# Minibinder design against aminoglycoside 6-adenylyltransferase

Target sequence: MRSEQEMLELIVHTAKDNDHIRAAMINGSRVNPNAQRDIFQDFDIIYFVTDIDSFTNDHTWIERFGEIMILQMPEAMGDPPATNDGHFAYLMQFMDGNRIDLTLFSLAKLSEF

Starting binder sequence: SFHFDDFGLDSDDSVIVAIQAQLLSFAESEEEAEALRQASPEKVRRRLEKYATDDGDIFLTQEDARDIIEELKNQ

Here is the predicted structure of the unmutated complex.
Amino acid sequence: MRSEQEMLELIVHTAKDNDHIRAAMINGSRVNPNAQRDIFQDFDIIYFVTDIDSFTNDHTWIERFGEIMILQMPEAMGDPPATNDGHFAYLMQFMDGNRIDLTLFSLAKLSEF
Amino acid sequence: SFHFDDFGLDSDDSVIVAIQAQLLSFAESEEEAEALRQASPEKVRRRLEKYATDDGDIFLTQEDARDIIEELKNQ
Repeated sequence: MRSEQEMLELIVHTAKDNDHIRAAMINGSRVNPNAQRDIFQDFDIIYFVTDIDSFTNDHTWIERFGEIMILQMPEAMGDPPATNDGHFAYLMQFMDGNRIDLTLFSLAKLSEF
Repeated sequence: SFHFDDFGLDSDDSVIVAIQAQLLSFAESEEEAEALRQASPEKVRRRLEKYATDDGDIFLTQEDARDIIEELKNQ
């Protein structure tokens, strides 16, 4: 299982490698206070991006975060899909027990409410 | 309504305004939320510069967000 530090470095490095990612808010590893920490590590991440479509037109870019066991994309899985409200989430459970809840927030959709 | 473009901001300034909007999720009182809404984007920018990397990326932890909100409230 990848360590907390390895996961944080991967998350930060991913943001630095992509010019479409302009900022990140990173909530570090969360552990359930009623469970052993080394079994489940949760990372809640926001990437502020220039546009969501550059990421969501091909979801394979998330594979760099690791070997995904379970992937949920709430905005894409709704009926009707909620793909035009300025955010998109990848909820990723990895084979090694780590979890990343990643939200993309579009800078292009912030001009009006 | 709130319009980011109404601040005369380019894409870099849009990041600051977007982060300012998301900081509301870390406010723990209406007083803190109002301080965030009243803060000028330039005032928020100055506080965010402390968290910029050498490459210009801004990374905030939850604790950093809380510190920013407290600074804005006390101004």

All structures and effects described here were computed from modelled complexes, not measured.

## The binder's strand and outlying positions

Trial 1 changed Q62->E in the binder's fourth helix, and predicted affinity was essentially unchanged. The starting design could not be placed reliably on the target, and the added negative charge did not alter that.

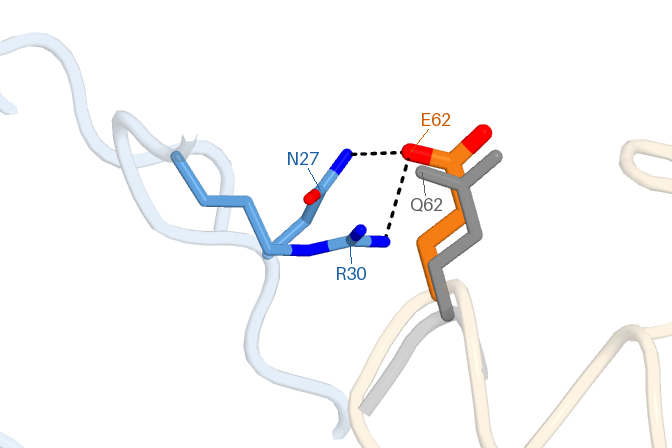
Q62->E near target N27 and R30, with the old side chain in gray, the new one in orange and target residues in blue. In every panel, a dashed line is a polar contact in that particular model; the discussion ignores those that don't recur across predictions.

Trial 2, T61->D in the binder's strand, left predicted binding about level. The aspartate only grazed target I26, a hydrophobic residue with little to offer a carboxylate.

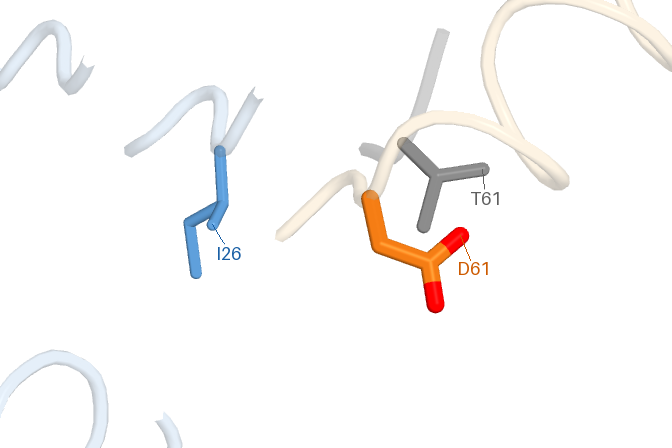
T61->D beside target I26.

In trial 3, F59->Y in the same strand made no appreciable difference to predicted affinity. With or without the ring hydroxyl, the binder's placement was uncertain.

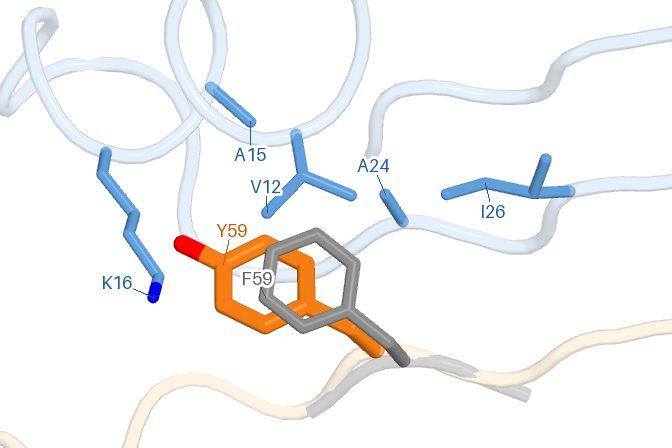
F59->Y with target V12, A15, K16, A24 and I26.

Trial 4 made the change Q62->A, which was expected neither to help nor to hurt. Trimming the side chain did no more to settle the binder than charging it had.

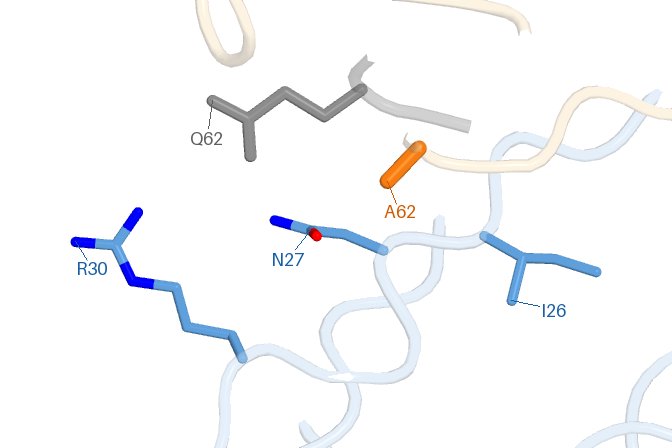
Q62->A near target I26, N27 and R30.

Trial 5 introduced H3->K in a loop near the binder's N-terminus, and predicted binding stayed much the same. The docking remained unresolved, so the starting design was still the running best.

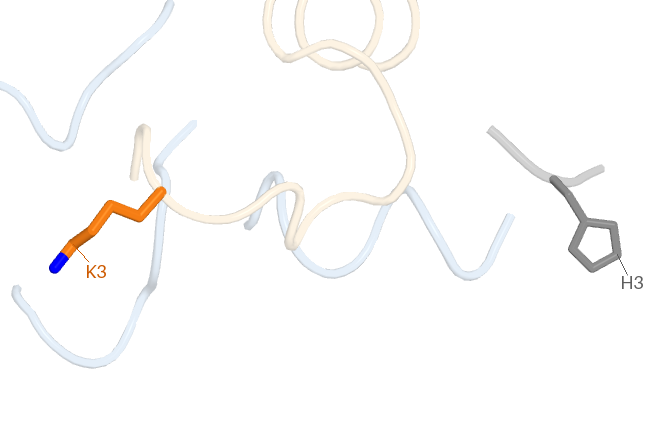
H3->K with the old binder laid onto the new pose and no target residue near enough to draw.

With L23->A in the binder's first helix, trial 6 gave lower predicted affinity. Neither version docked reliably, so contacts could not explain the loss. The leucine may have supported the binder's own fold.

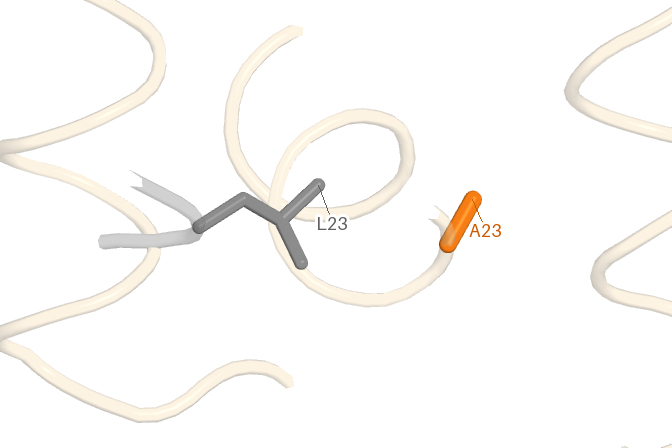
L23->A, with the old binder overlaid on the new pose and no target residue within drawing range.

Trial 7 changed D57->K in the strand, and predicted binding was far stronger. Where the aspartate design had no dependable placement, the lysine hydrogen-bonded to the backbone of target A15, K16, N18 and I21 and lay against R22. Here a target helix gives way to a loop, and such helix ends expose carbonyl oxygens that suit an ammonium group and disfavor a carboxylate. The lysine probably anchored the binder by capping this helix. The design became the running best.

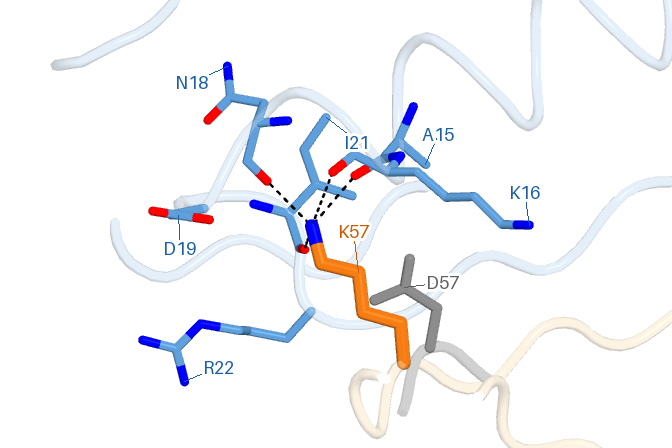
D57->K among target A15, K16, N18, D19, I21 and R22.

## The first helix and the target's sheet

Trial 8, A18->L in the binder's first helix, lowered predicted affinity. The alanine had rested on target F48. The leucine also reached target L107, but binder K57 lost its hydrogen bond to the target's K16 backbone. The extra bulk may have nudged the binder out of its preferred position.

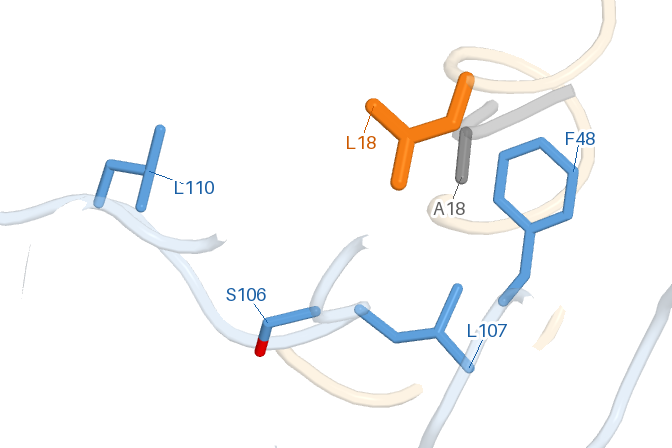
A18->L with target F48, S106, L107 and L110.

In trial 9, I19->K made predicted binding far weaker. The isoleucine had sat against target A23 and F48, whereas the lysine design could no longer be placed reliably. Burying a charge against this nonpolar surface was probably too costly.

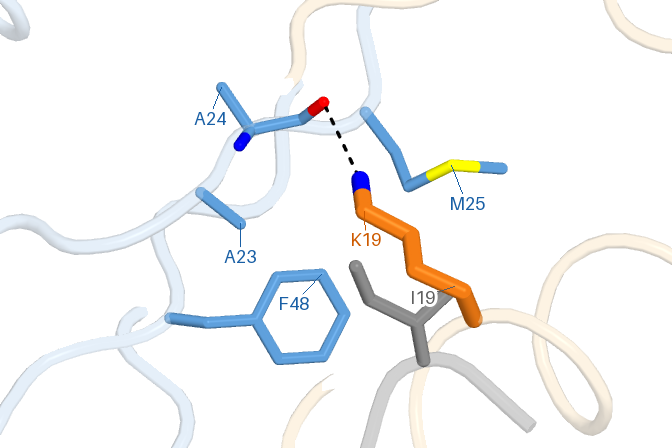
I19->K with target A23, A24, M25 and F48.

Trial 10 tested A18->V, which was expected to hurt greatly. Like leucine, valine kept the contact with target F48 and added L107, and the bond from binder K57 to target K16 again disappeared. Size alone could not explain why the smaller valine fared worse. Its branching next to the backbone, which suits helices poorly, may have added to the crowding.

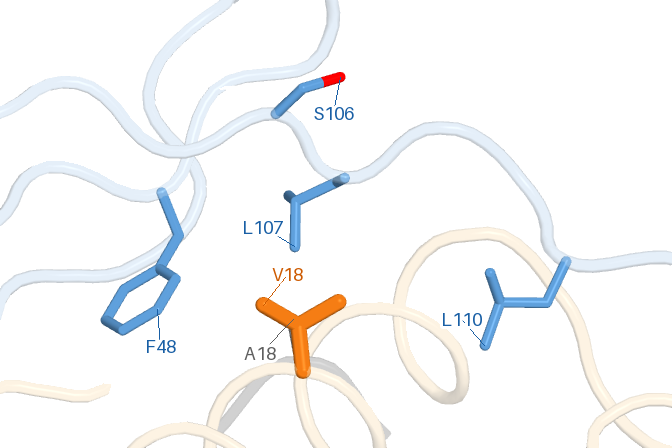
A18->V with target F48, S106, L107 and L110.

Trial 11 changed F26->Y, farther along the same helix, and predicted affinity was higher. The phenylalanine had contacted target M25. The tyrosine kept that contact and also met target N27, forming a hydrogen bond with it. A ring tipped with a hydroxyl appeared to suit this boundary between nonpolar and polar surface. The change was carried into the running best.

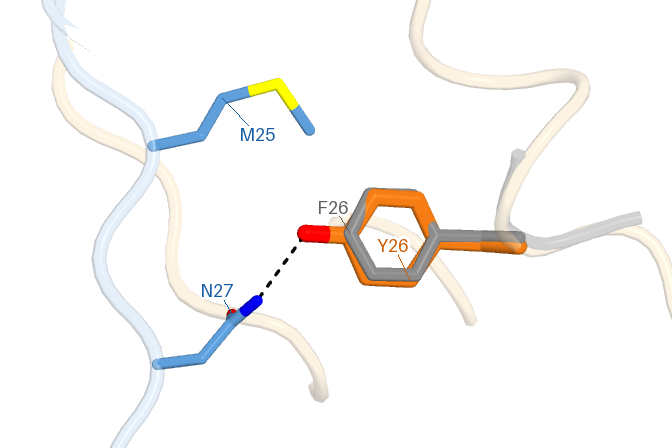
F26->Y beside target M25 and N27.

## The strand pairing and the adjoining loop

Trial 12, L60->F in the binder's strand, had little effect on predicted binding. Both residues paired through their backbone with target A24 and I26 and touched M25, and the ring added side-chain contacts with A24 and F48. Elsewhere, binder A18 reached target F105, but binder Q22 lost target M25 and binder Y26 no longer lay against target N27. Gains and losses may have cancelled, and leucine was retained.

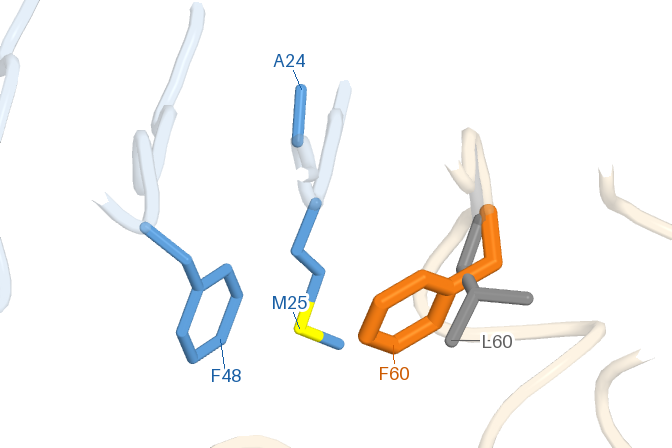
L60->F with target A24, M25 and F48.

In trial 13, I58->Y left predicted affinity roughly where it was. The backbone hydrogen bond to target A24 persisted and was joined by one to R22. This position seemed to act through its main chain, which either residue could supply, and the change was not kept.

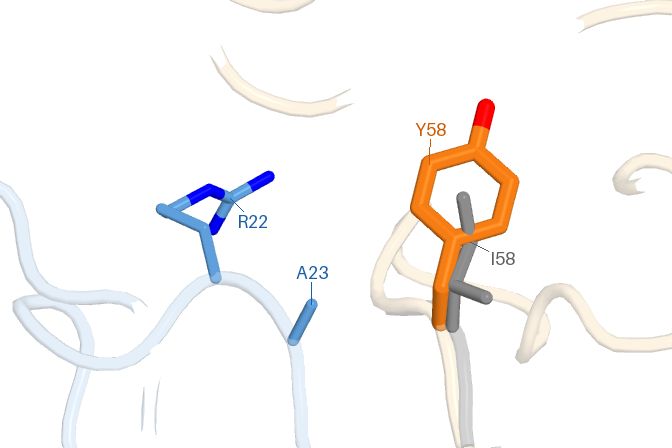
I58->Y near target R22 and A23.

Trial 14 reversed a charge with K57->E, and predicted binding was much weaker. The hydrogen bonds to the backbone of target A15, K16, N18 and I21 vanished, as did the contacts with K16 and R22. The glutamate, unable to donate to carbonyls, sat close to the likewise negative target D19. New contacts of binder F4 with target L110 and binder L23 with target M25 did not compensate. The same mismatch probably handicapped the original aspartate.

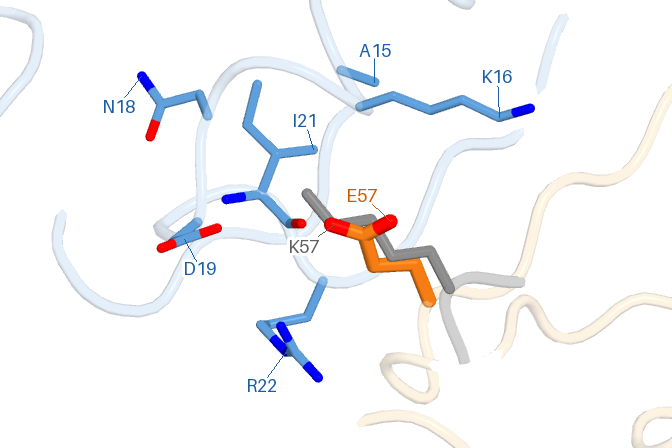
K57->E among target A15, K16, N18, D19, I21 and R22.

## The helices flanking the strand

Trial 15 made the change V15->L in the binder's first helix and raised predicted affinity. The valine had touched target R22 and L107, and the leucine extended to A23 and F48 as well. Unlike position 18, this site apparently had room for a longer hydrophobic side chain, and leucine also favors helices more than valine does. This design became the running best.

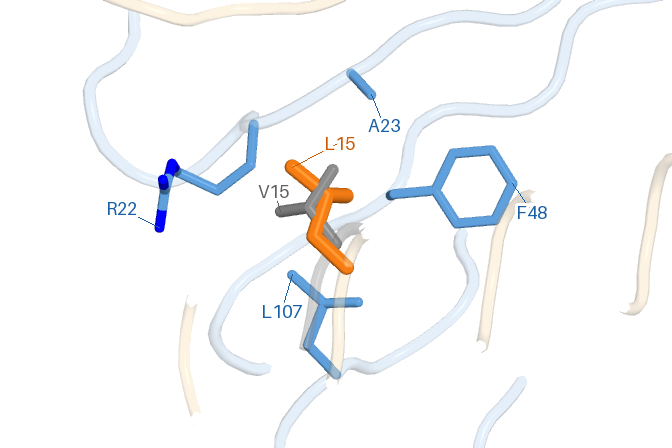
V15->L with target R22, A23, F48 and L107.

With L23->Q, trial 16 gave far lower predicted affinity. Both residues merely brushed target M25, so the contacts did not account for the drop. Since alanine had also been unfavorable, the leucine may have been needed to hold the binder's helix in place.

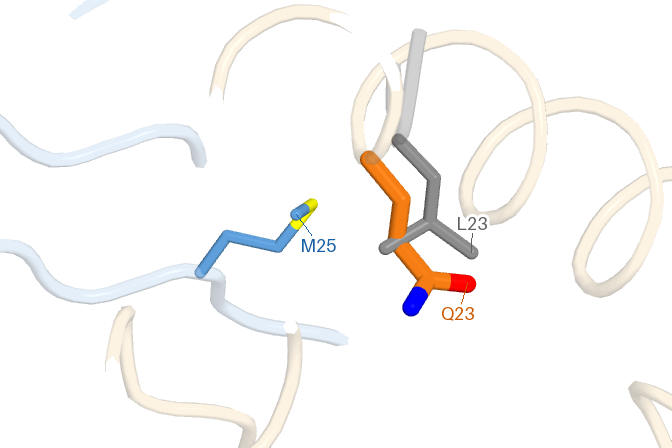
L23->Q beside target M25.

Trial 17 revisited Q62->E, now in a well-docked binder, and predicted binding hardly moved. The glutamine had formed a backbone hydrogen bond with target I26, while the glutamate only skimmed I26 and N27. That bond, at the edge of the strand pairing, seemed to matter little, and the change was not adopted.

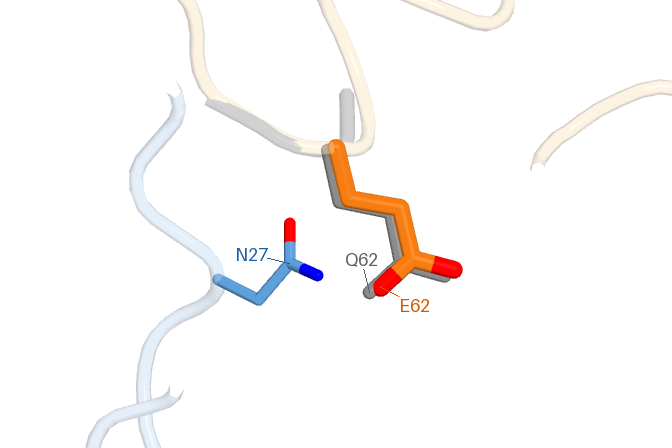
Q62->E near target N27.

## The whole interface

The best design overall came from trial 15 and carried D57->K, F26->Y and V15->L. Its predicted binding was far stronger than that of the start, and its interface was modelled with confidence.

Final binder sequence: SFHFDDFGLDSDDSLIVAIQAQLLSYAESEEEAEALRQASPEKVRRRLEKYATDDGKIFLTQEDARDIIEELKNQ

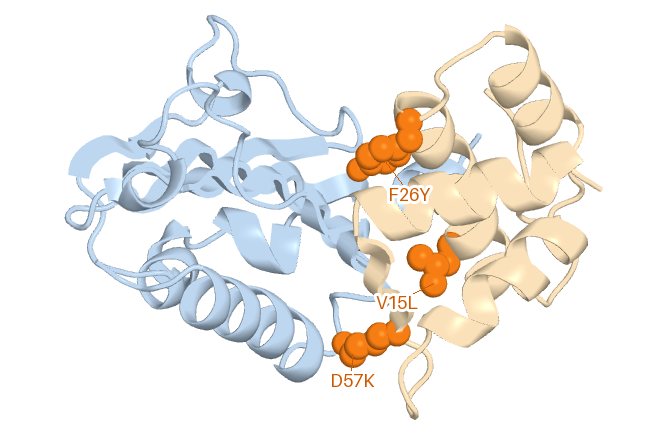
The final complex, with the target in pale blue, the binder in pale orange and the side chains that differ from the start as orange spheres.

The predictions favor a binder that lays a strand along target R22 to I26 and covers the neighboring sheet with a helix. In the strand, binder I58 and L60, followed by Q62, supplied the backbone pairing, while F59 lay against target V12, A15, K16 and A24. Larger aromatic residues at 58 and 60 brought no predicted gain. Position 57 favors lysine, which in the final model donated hydrogen bonds to the backbone of target A15, N18 and I21.

Along the binder's helix, the predictions favor leucine at 15, a small alanine at 18 and a hydrophobic residue such as isoleucine at 19, all gathered around target F48. Tyrosine is preferred at 26, where it can span target M25 and N27. Binder D12 formed a salt bridge with target R22, and binder Q22 contacted target M25, I46 and F48, though neither position was varied.

The changes expected to hurt are an acid at binder position 57, near target D19, a larger side chain at 18 and a buried charge at 19. Replacing binder L23 with a small or polar residue is also disfavored, even though it made little contact with the target.